Researcher: A tyrosine on a helix of the bacterial protein HicA meets two loops of this nanobody.

HicA, the target: MNSKHRRTLEAIFAKLTSGSLQWSRIEALLIAAGCRVVEGEGSSVTFENGGKRAYFHRPHPGKEALRYRVIAVREFLEQIGVKP

The starting binder: EVQLVESGGRLVRTGGSLRLSCAASGLTGDNIVTSWFRQAPGKEREVVADIADSDGETWHADFVKGRFTISRDNAKNTVYLQMNSLKPEDTAVYYCARGRANAMPEEYHWGQGTQVTVSS

Here is the predicted structure of the unmutated complex.
């Protein structure tokens, strides 16, 4: 994990959930944390780590992640033992 | 218990409008979403739109952008899908589904579906 990944991780766990996080940065962090990426139909994507799975819809490239999706990512990171 | 009941599907002409309803009860918790999915004959089920319980934040798939709008009436525990400018390719069974925002779709609670048919 590099410094960009760590900043993204910290932003995901911030008390005030950011509405400005780019989805591409969140995905890069998940991959750097060891998740496998399983592509689904359309915008669907699944991340897998240690038998845990999480399902998301990607926005267009360069778009920000909605706050409830950031919270969902945080919950998944907690499930797989990844914390800032 | 969790119950999801879709309604509003019918035959409409190209260019017409239709509002689908999803009456939902049960299932509370952190970071719950209600989603509309659709499945056309011979195709995979695909997500159309989401709405979050927490703050009403919405997401719409690009193929419906500007035409469909998801909304919620908390007093009625009902989620709606307003469909405008309908096209024949919108013909599908539309499903309401509800679960945690990061859960796998097979873990969601699903309604029975409502048929939407758009004629030329």
């Amino acid at each position: 994990m590099n410094s960009k990944h760590r900043r993204t991780l910290e932003a995901i766990f911030a008390k005030l959930t950011s509405g400005s996080l780019q989805w591409s940065r969140i995905e890069a962090l998940l991959i750097a944390a060891g998740c496998r990426v399983v592509e689904g139909e359309g915008s669907s994507v699944t991340f897998e780590n240690g038998g845990k799975r999480a399902y998301f819809h990607r926005p267009h490239p360069g778009k920000e992640a909605l706050r409830y999706r950031v919270i969902a990512v945080r919950e998944f990171l907690e499930q797989i033992g990844v914390k800032p | 218990e969790v119950q999801l009941v879709e309604s509003g599907g019918r035959l409409v002409r190209t260019g017409g409008s239709l509002r689908l309803s999803c009456a939902a009860s049960g299932l509370t918790g952190d970071n719950i979403v209600t989603s509309w999915f659709r499945q056309a004959p011979g195709k995979e089920r695909e997500v159309v739109a989401d709405i979050a319980d927490s703050d009403g934040e919405t997401w719409h798939a690009d193929f419906v952008k500007g035409r469909f709008t998801i909304s919620r009436d908390n007093a009625k525990n009902t989620v709606y899908l307003q469909m405008n400018s309908l096209k024949p390719e919108d013909t599908a069974v539309y499903y309401c589904a509800r679960g945690r925002a990061n859960a796998m779709p097979e873990e969601y609670h699903w309604g029975q579906g409502t048929q939407v048919t758009v004629s030329s």

How do they fit?

Modeller: That tyrosine, Y68, meets CDR1 and CDR2, while CDR3 lies along the target strand carrying Y55. Numbering is sequential along each chain. All structures and outcomes here are predictions, not laboratory measurements.

Researcher: How does the binder mutant A52->Y/A103->V compare with the reference, our best design so far?

Modeller: It is predicted to bind far more weakly. A52 in CDR2 rests against target Y68, and A103 in CDR3 grazes target Y55. The mutant has no reliable placement, perhaps because one or both sites lack room.

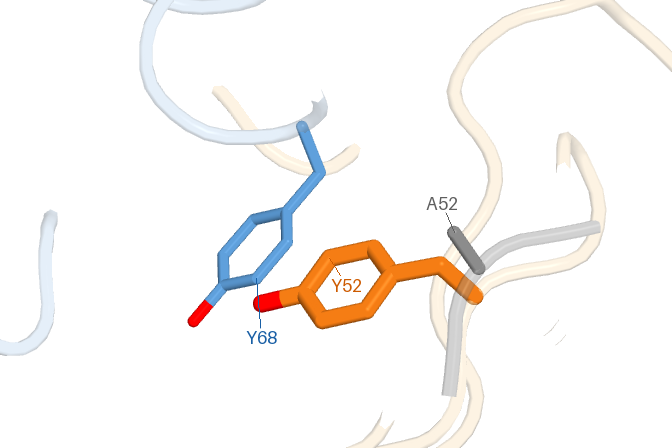
A52->Y beside target Y68, with the old side chain gray, the new orange and the target blue. Throughout, dashed lines are the polar contacts of just the one model drawn; a bond that most other predictions lack is treated as absent in the text.

Researcher: What is expected of T58->Y in CDR2?

Modeller: Probably improved binding, making it the reference. Threonine skims target L66, and tyrosine also brushes Y68. The benefit may be indirect: binder D50 and M104 settle against target Y68 and A54 respectively, though binder N102 loses a hydrogen bond.

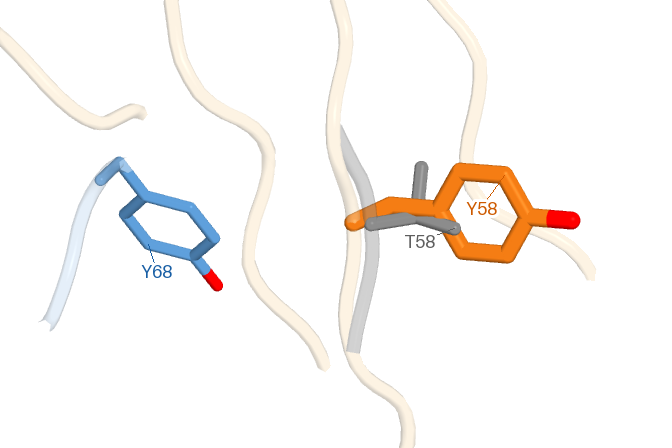
T58->Y with target Y68.

Researcher: Would I32->L/Y58->T outcompete the reference?

Modeller: No, it is predicted to lose. Neither side chain at CDR1 position 32 makes steady contact. Binder D50 stops packing against target Y68 and binder N102 regains its bond, suggesting the return to threonine undoes the earlier gain.

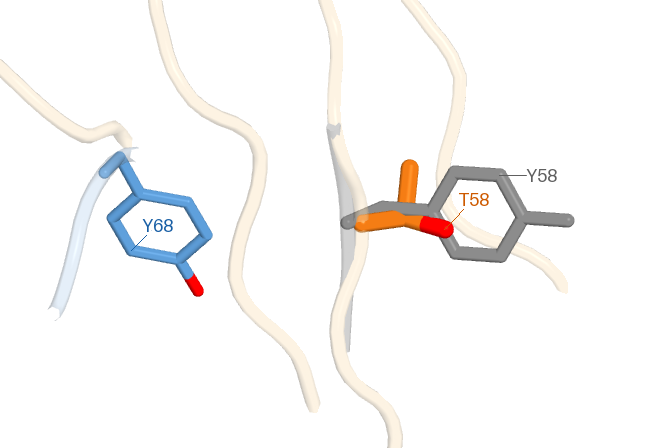
Y58->T with target Y68.

Researcher: Does E57->R/N102->F change the binder's hold?

Modeller: Yes, its modelled hold is much weaker. E57 in CDR2 hydrogen-bonds to the backbone of target R67 and Y68, while N102 in CDR3 touches target A72. No dependable pose emerges. Arginine may suit that backbone poorly, but neither mutation is isolated.

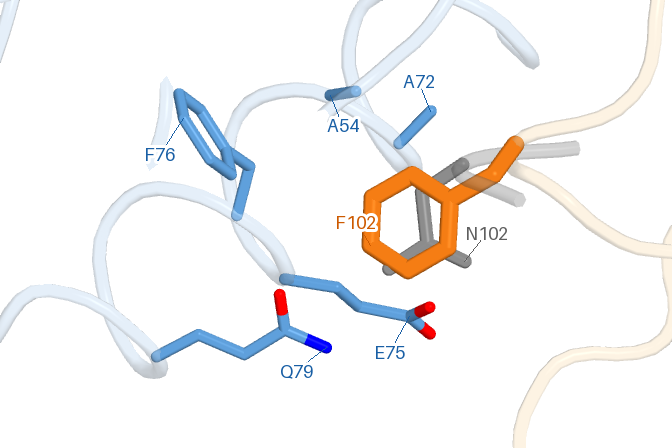
N102->F among target A72, E75 and F76.

Researcher: How does A52->R/E57->D compare?

Modeller: Predicted binding is far weaker, with no settled pose. Arginine may crowd target Y68, and aspartate, though still acidic, may be too short for glutamate's backbone bonds.

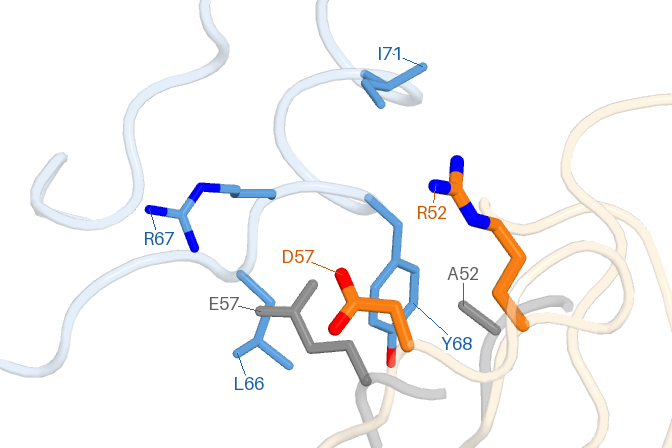
A52->R/E57->D near target L66, R67 and Y68.

Researcher: What is expected of N102->R?

Modeller: Probably unchanged binding, so the reference stays. Arginine keeps the contact with target A72 and adds a salt bridge to E75, whose value may be offset by the cost of shedding water.

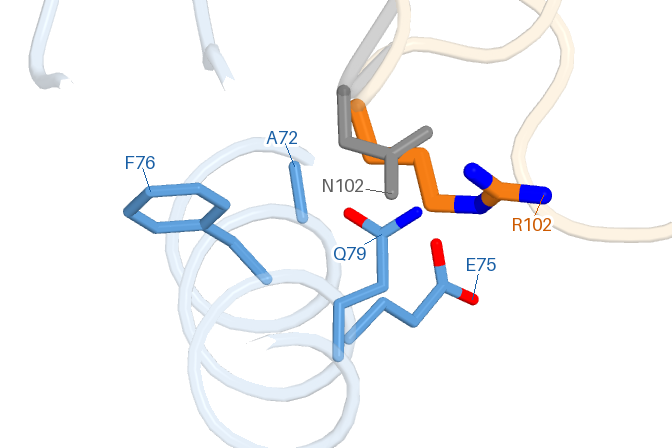
N102->R near target A72 and E75.

Researcher: Would W59->Q/Y108->R outcompete the reference?

Modeller: Yes, by a wide predicted margin, and both mutations carry forward. In CDR2, tryptophan simply leans on target H57. Glutamine hydrogen-bonds to target H57, R69 and the R58 backbone, apparently suiting this polar patch. In CDR3, R108 brushes target Y55, where tyrosine has no steady contact. Binder F37 and A101 also gain packing, so the credit cannot be divided.

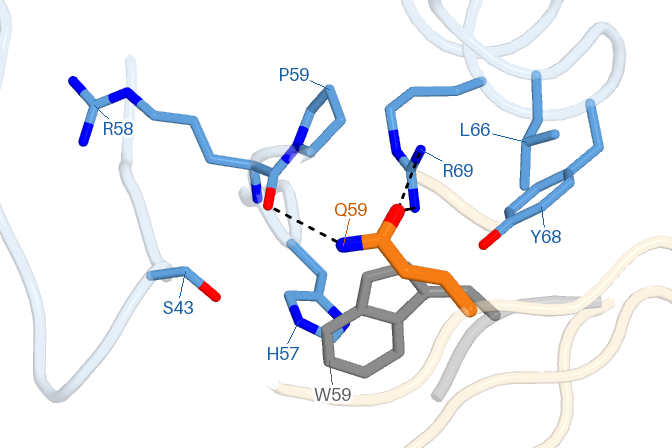
W59->Q among target H57, R58, P59 and R69.

Researcher: Does Y58->T/R108->L alter the hold?

Modeller: Yes, the predicted hold drops sharply, leaving no trustworthy pose. Binder Y58 and R108 only skim target L66 and Y55 respectively, so their contacts do not explain a loss this large.

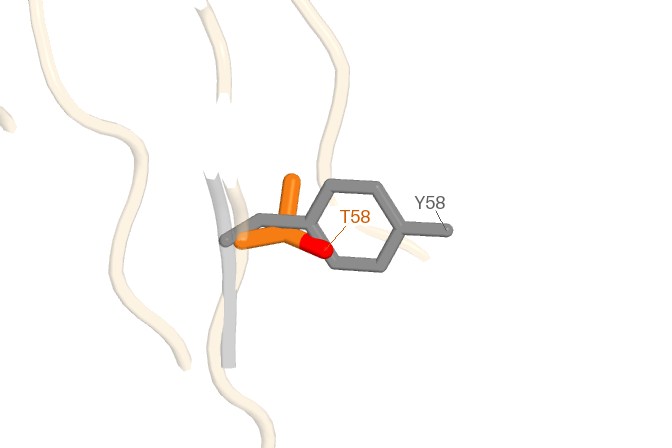
Y58->T laid onto the earlier design's pose.

Researcher: How does N102->Y/R108->Y compare?

Modeller: It binds more weakly in the prediction. Binder Y102 keeps the backbone pairing with target Y55 and reaches E75 and Q79, but loses asparagine's bond to the A72 backbone. Binder position 108 still grazes target Y55. Packing lost at binder Q59 and A101 may outweigh the additions.

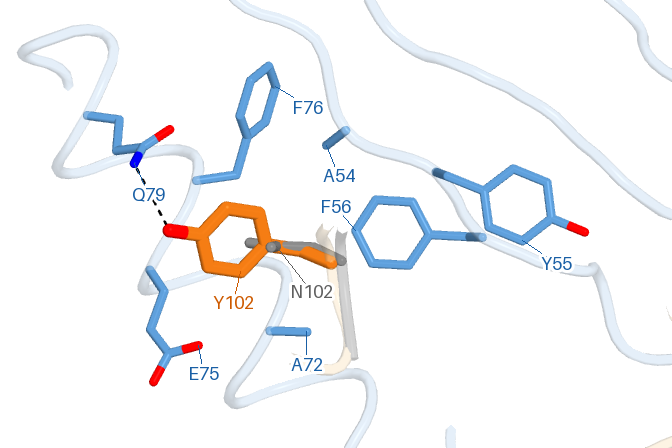
N102->Y among target Y55, A72, E75 and Q79.

Researcher: What is expected of V33->F/A103->F?

Modeller: Probably greatly diminished binding. V33 in CDR1 sits against target Y68, and binder A103 borders target Y55. The mutant cannot be placed confidently, suggesting at least one ring is too bulky.

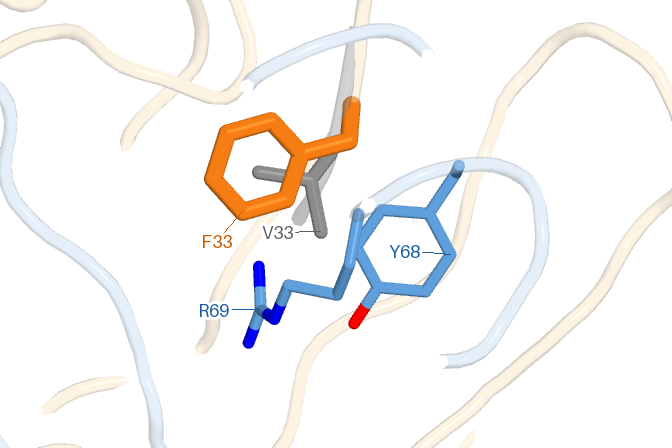
V33->F beside target Y68 and R69.

Researcher: Would Q59->G/R108->E outcompete the reference?

Modeller: No, it is predicted to lose badly, and its pose is uncertain. Glycine cannot supply glutamine's side-chain hydrogen bonds, and glutamate reverses the charge near target Y55. Either could matter.

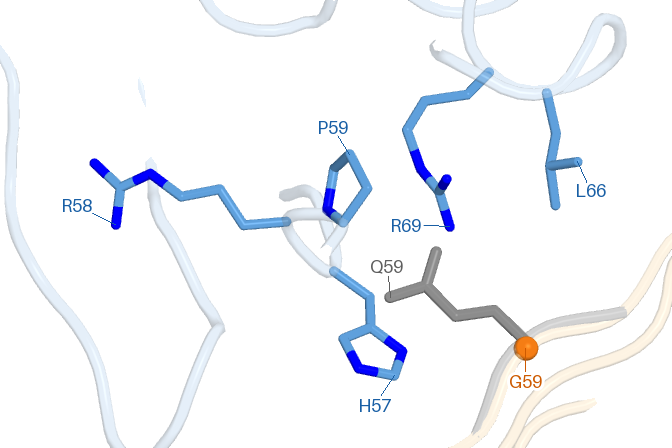
Q59->G laid onto the earlier design's pose, near target H57, R58 and R69.

Researcher: With Q59->W/N102->T, does the binder hold differently?

Modeller: Yes, the computed hold is far poorer. Tryptophan contacts target H57 and L66 without glutamine's hydrogen bonds. Threonine keeps the backbone pairing with target Y55 but loses the bond to A72. Binder R108 remains, so it apparently cannot compensate.

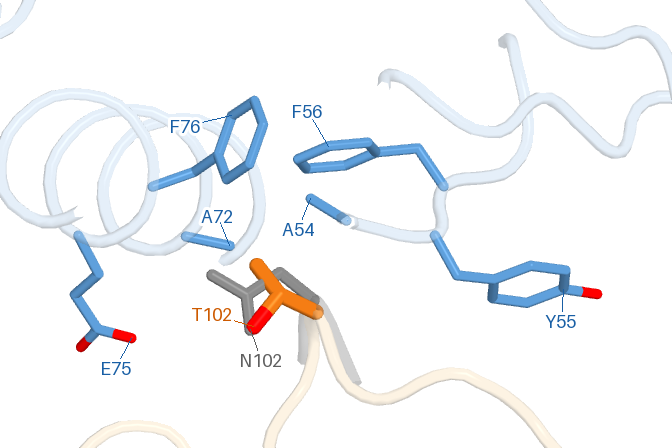
N102->T near target Y55, F56 and A72.

Researcher: How does Q59->K/R108->K compare?

Modeller: Much weaker binding is predicted. Binder K59 still lies against target H57 and P59 but lacks the hydrogen bonds, and binder K108 has no steady contact. Glutamine both donates and accepts hydrogen bonds, whereas lysine only donates and may be repelled by target R69.

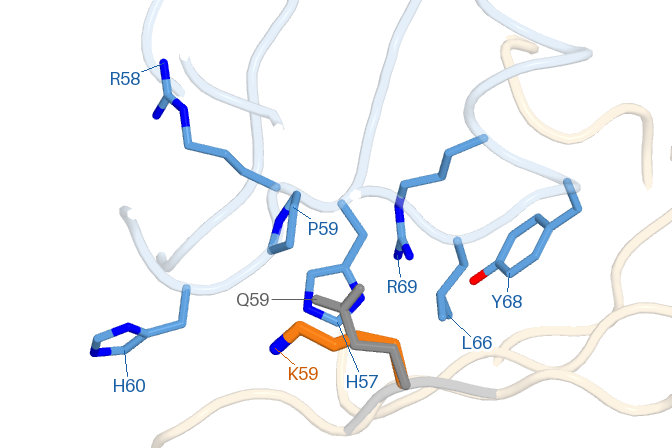
Q59->K among target H57, P59 and R69.

Researcher: What is expected of P105->E in CDR3?

Modeller: Probably a large loss of binding. Proline rests against target Y55, while glutamate finds no lasting contact. This lone mutation suggests that proline's packing, its stiffening of the loop, or both are important.

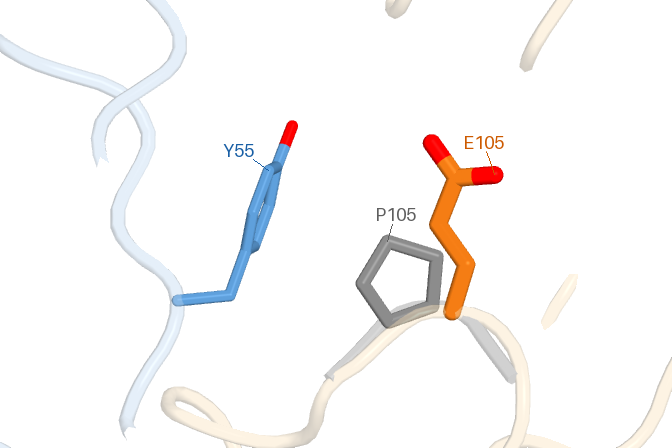
P105->E beside target Y55.

Researcher: Would D50->R/E57->R outcompete the reference?

Modeller: No, it is predicted to fall far behind, with no convincing pose. In CDR2, D50 hydrogen-bonds to target H57, and E57 to the target backbone. Arginines here plausibly disrupt those bonds and repel target R67 and R69.

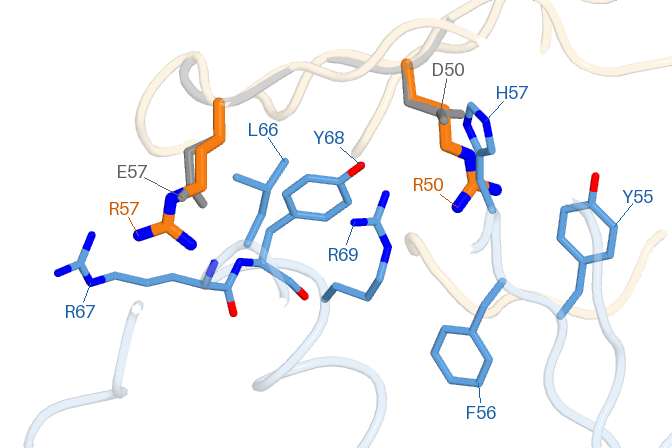
D50->R/E57->R laid onto the earlier design's pose, near target H57, R67, Y68 and R69.

Researcher: Does I32->L/S54->L change the hold?

Modeller: Yes, it is modelled to hold better and becomes the reference. Serine in CDR2 has no steady contact, whereas L54 nestles against target R67 and Y68, although binder V33 loses its contact with that ring. Binder L32 still makes no steady contact, so the new packing is the likelier cause, though it is not isolated.

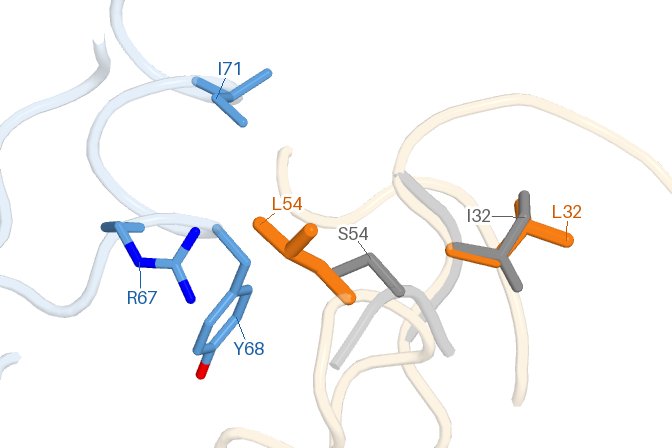
I32->L/S54->L with target R67, Y68 and I71.

Researcher: Which design is best overall?

Modeller: The one carrying I32->L/S54->L/T58->Y/W59->Q/Y108->R, with a confidently modelled interface and far better predicted binding than the start: EVQLVESGGRLVRTGGSLRLSCAASGLTGDNLVTSWFRQAPGKEREVVADIADLDGEYQHADFVKGRFTISRDNAKNTVYLQMNSLKPEDTAVYYCARGRANAMPEERHWGQGTQVTVSS

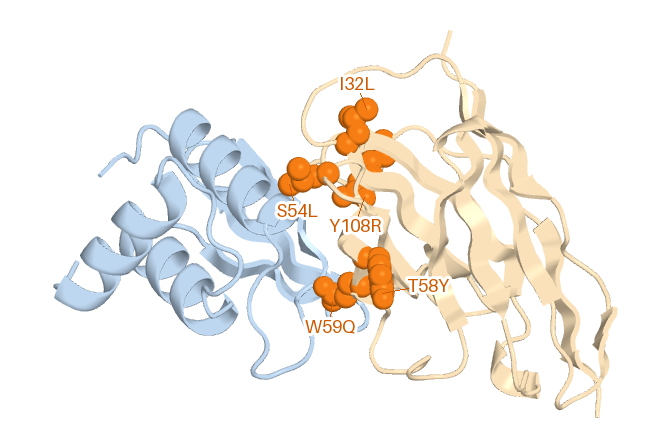
The final complex, with the target pale blue, the binder pale orange and side chains that differ from the start as orange spheres.

Researcher: What does HicA want from a binder?

Modeller: Around target R67 and Y68, the predictions favor a small binder residue at 52, leucine at 54 and glutamate at 57 to reach the backbone. By target H57 and R69, they favor hydrogen bonding from binder D50 and Q59. Along target Y55, they favor proline at binder 105 and backbone pairing from position 102, where asparagine serves and arginine is tolerated in an earlier design. Binder Y58 helps despite little contact, and R108 accompanies the best designs without being tested alone.

They disfavor glutamate at binder 105. From paired mutations, and so less certainly, they also discourage added bulk at 33, 52 and 103, arginine at 50 or 57, and replacing Q59 with glycine, lysine or tryptophan.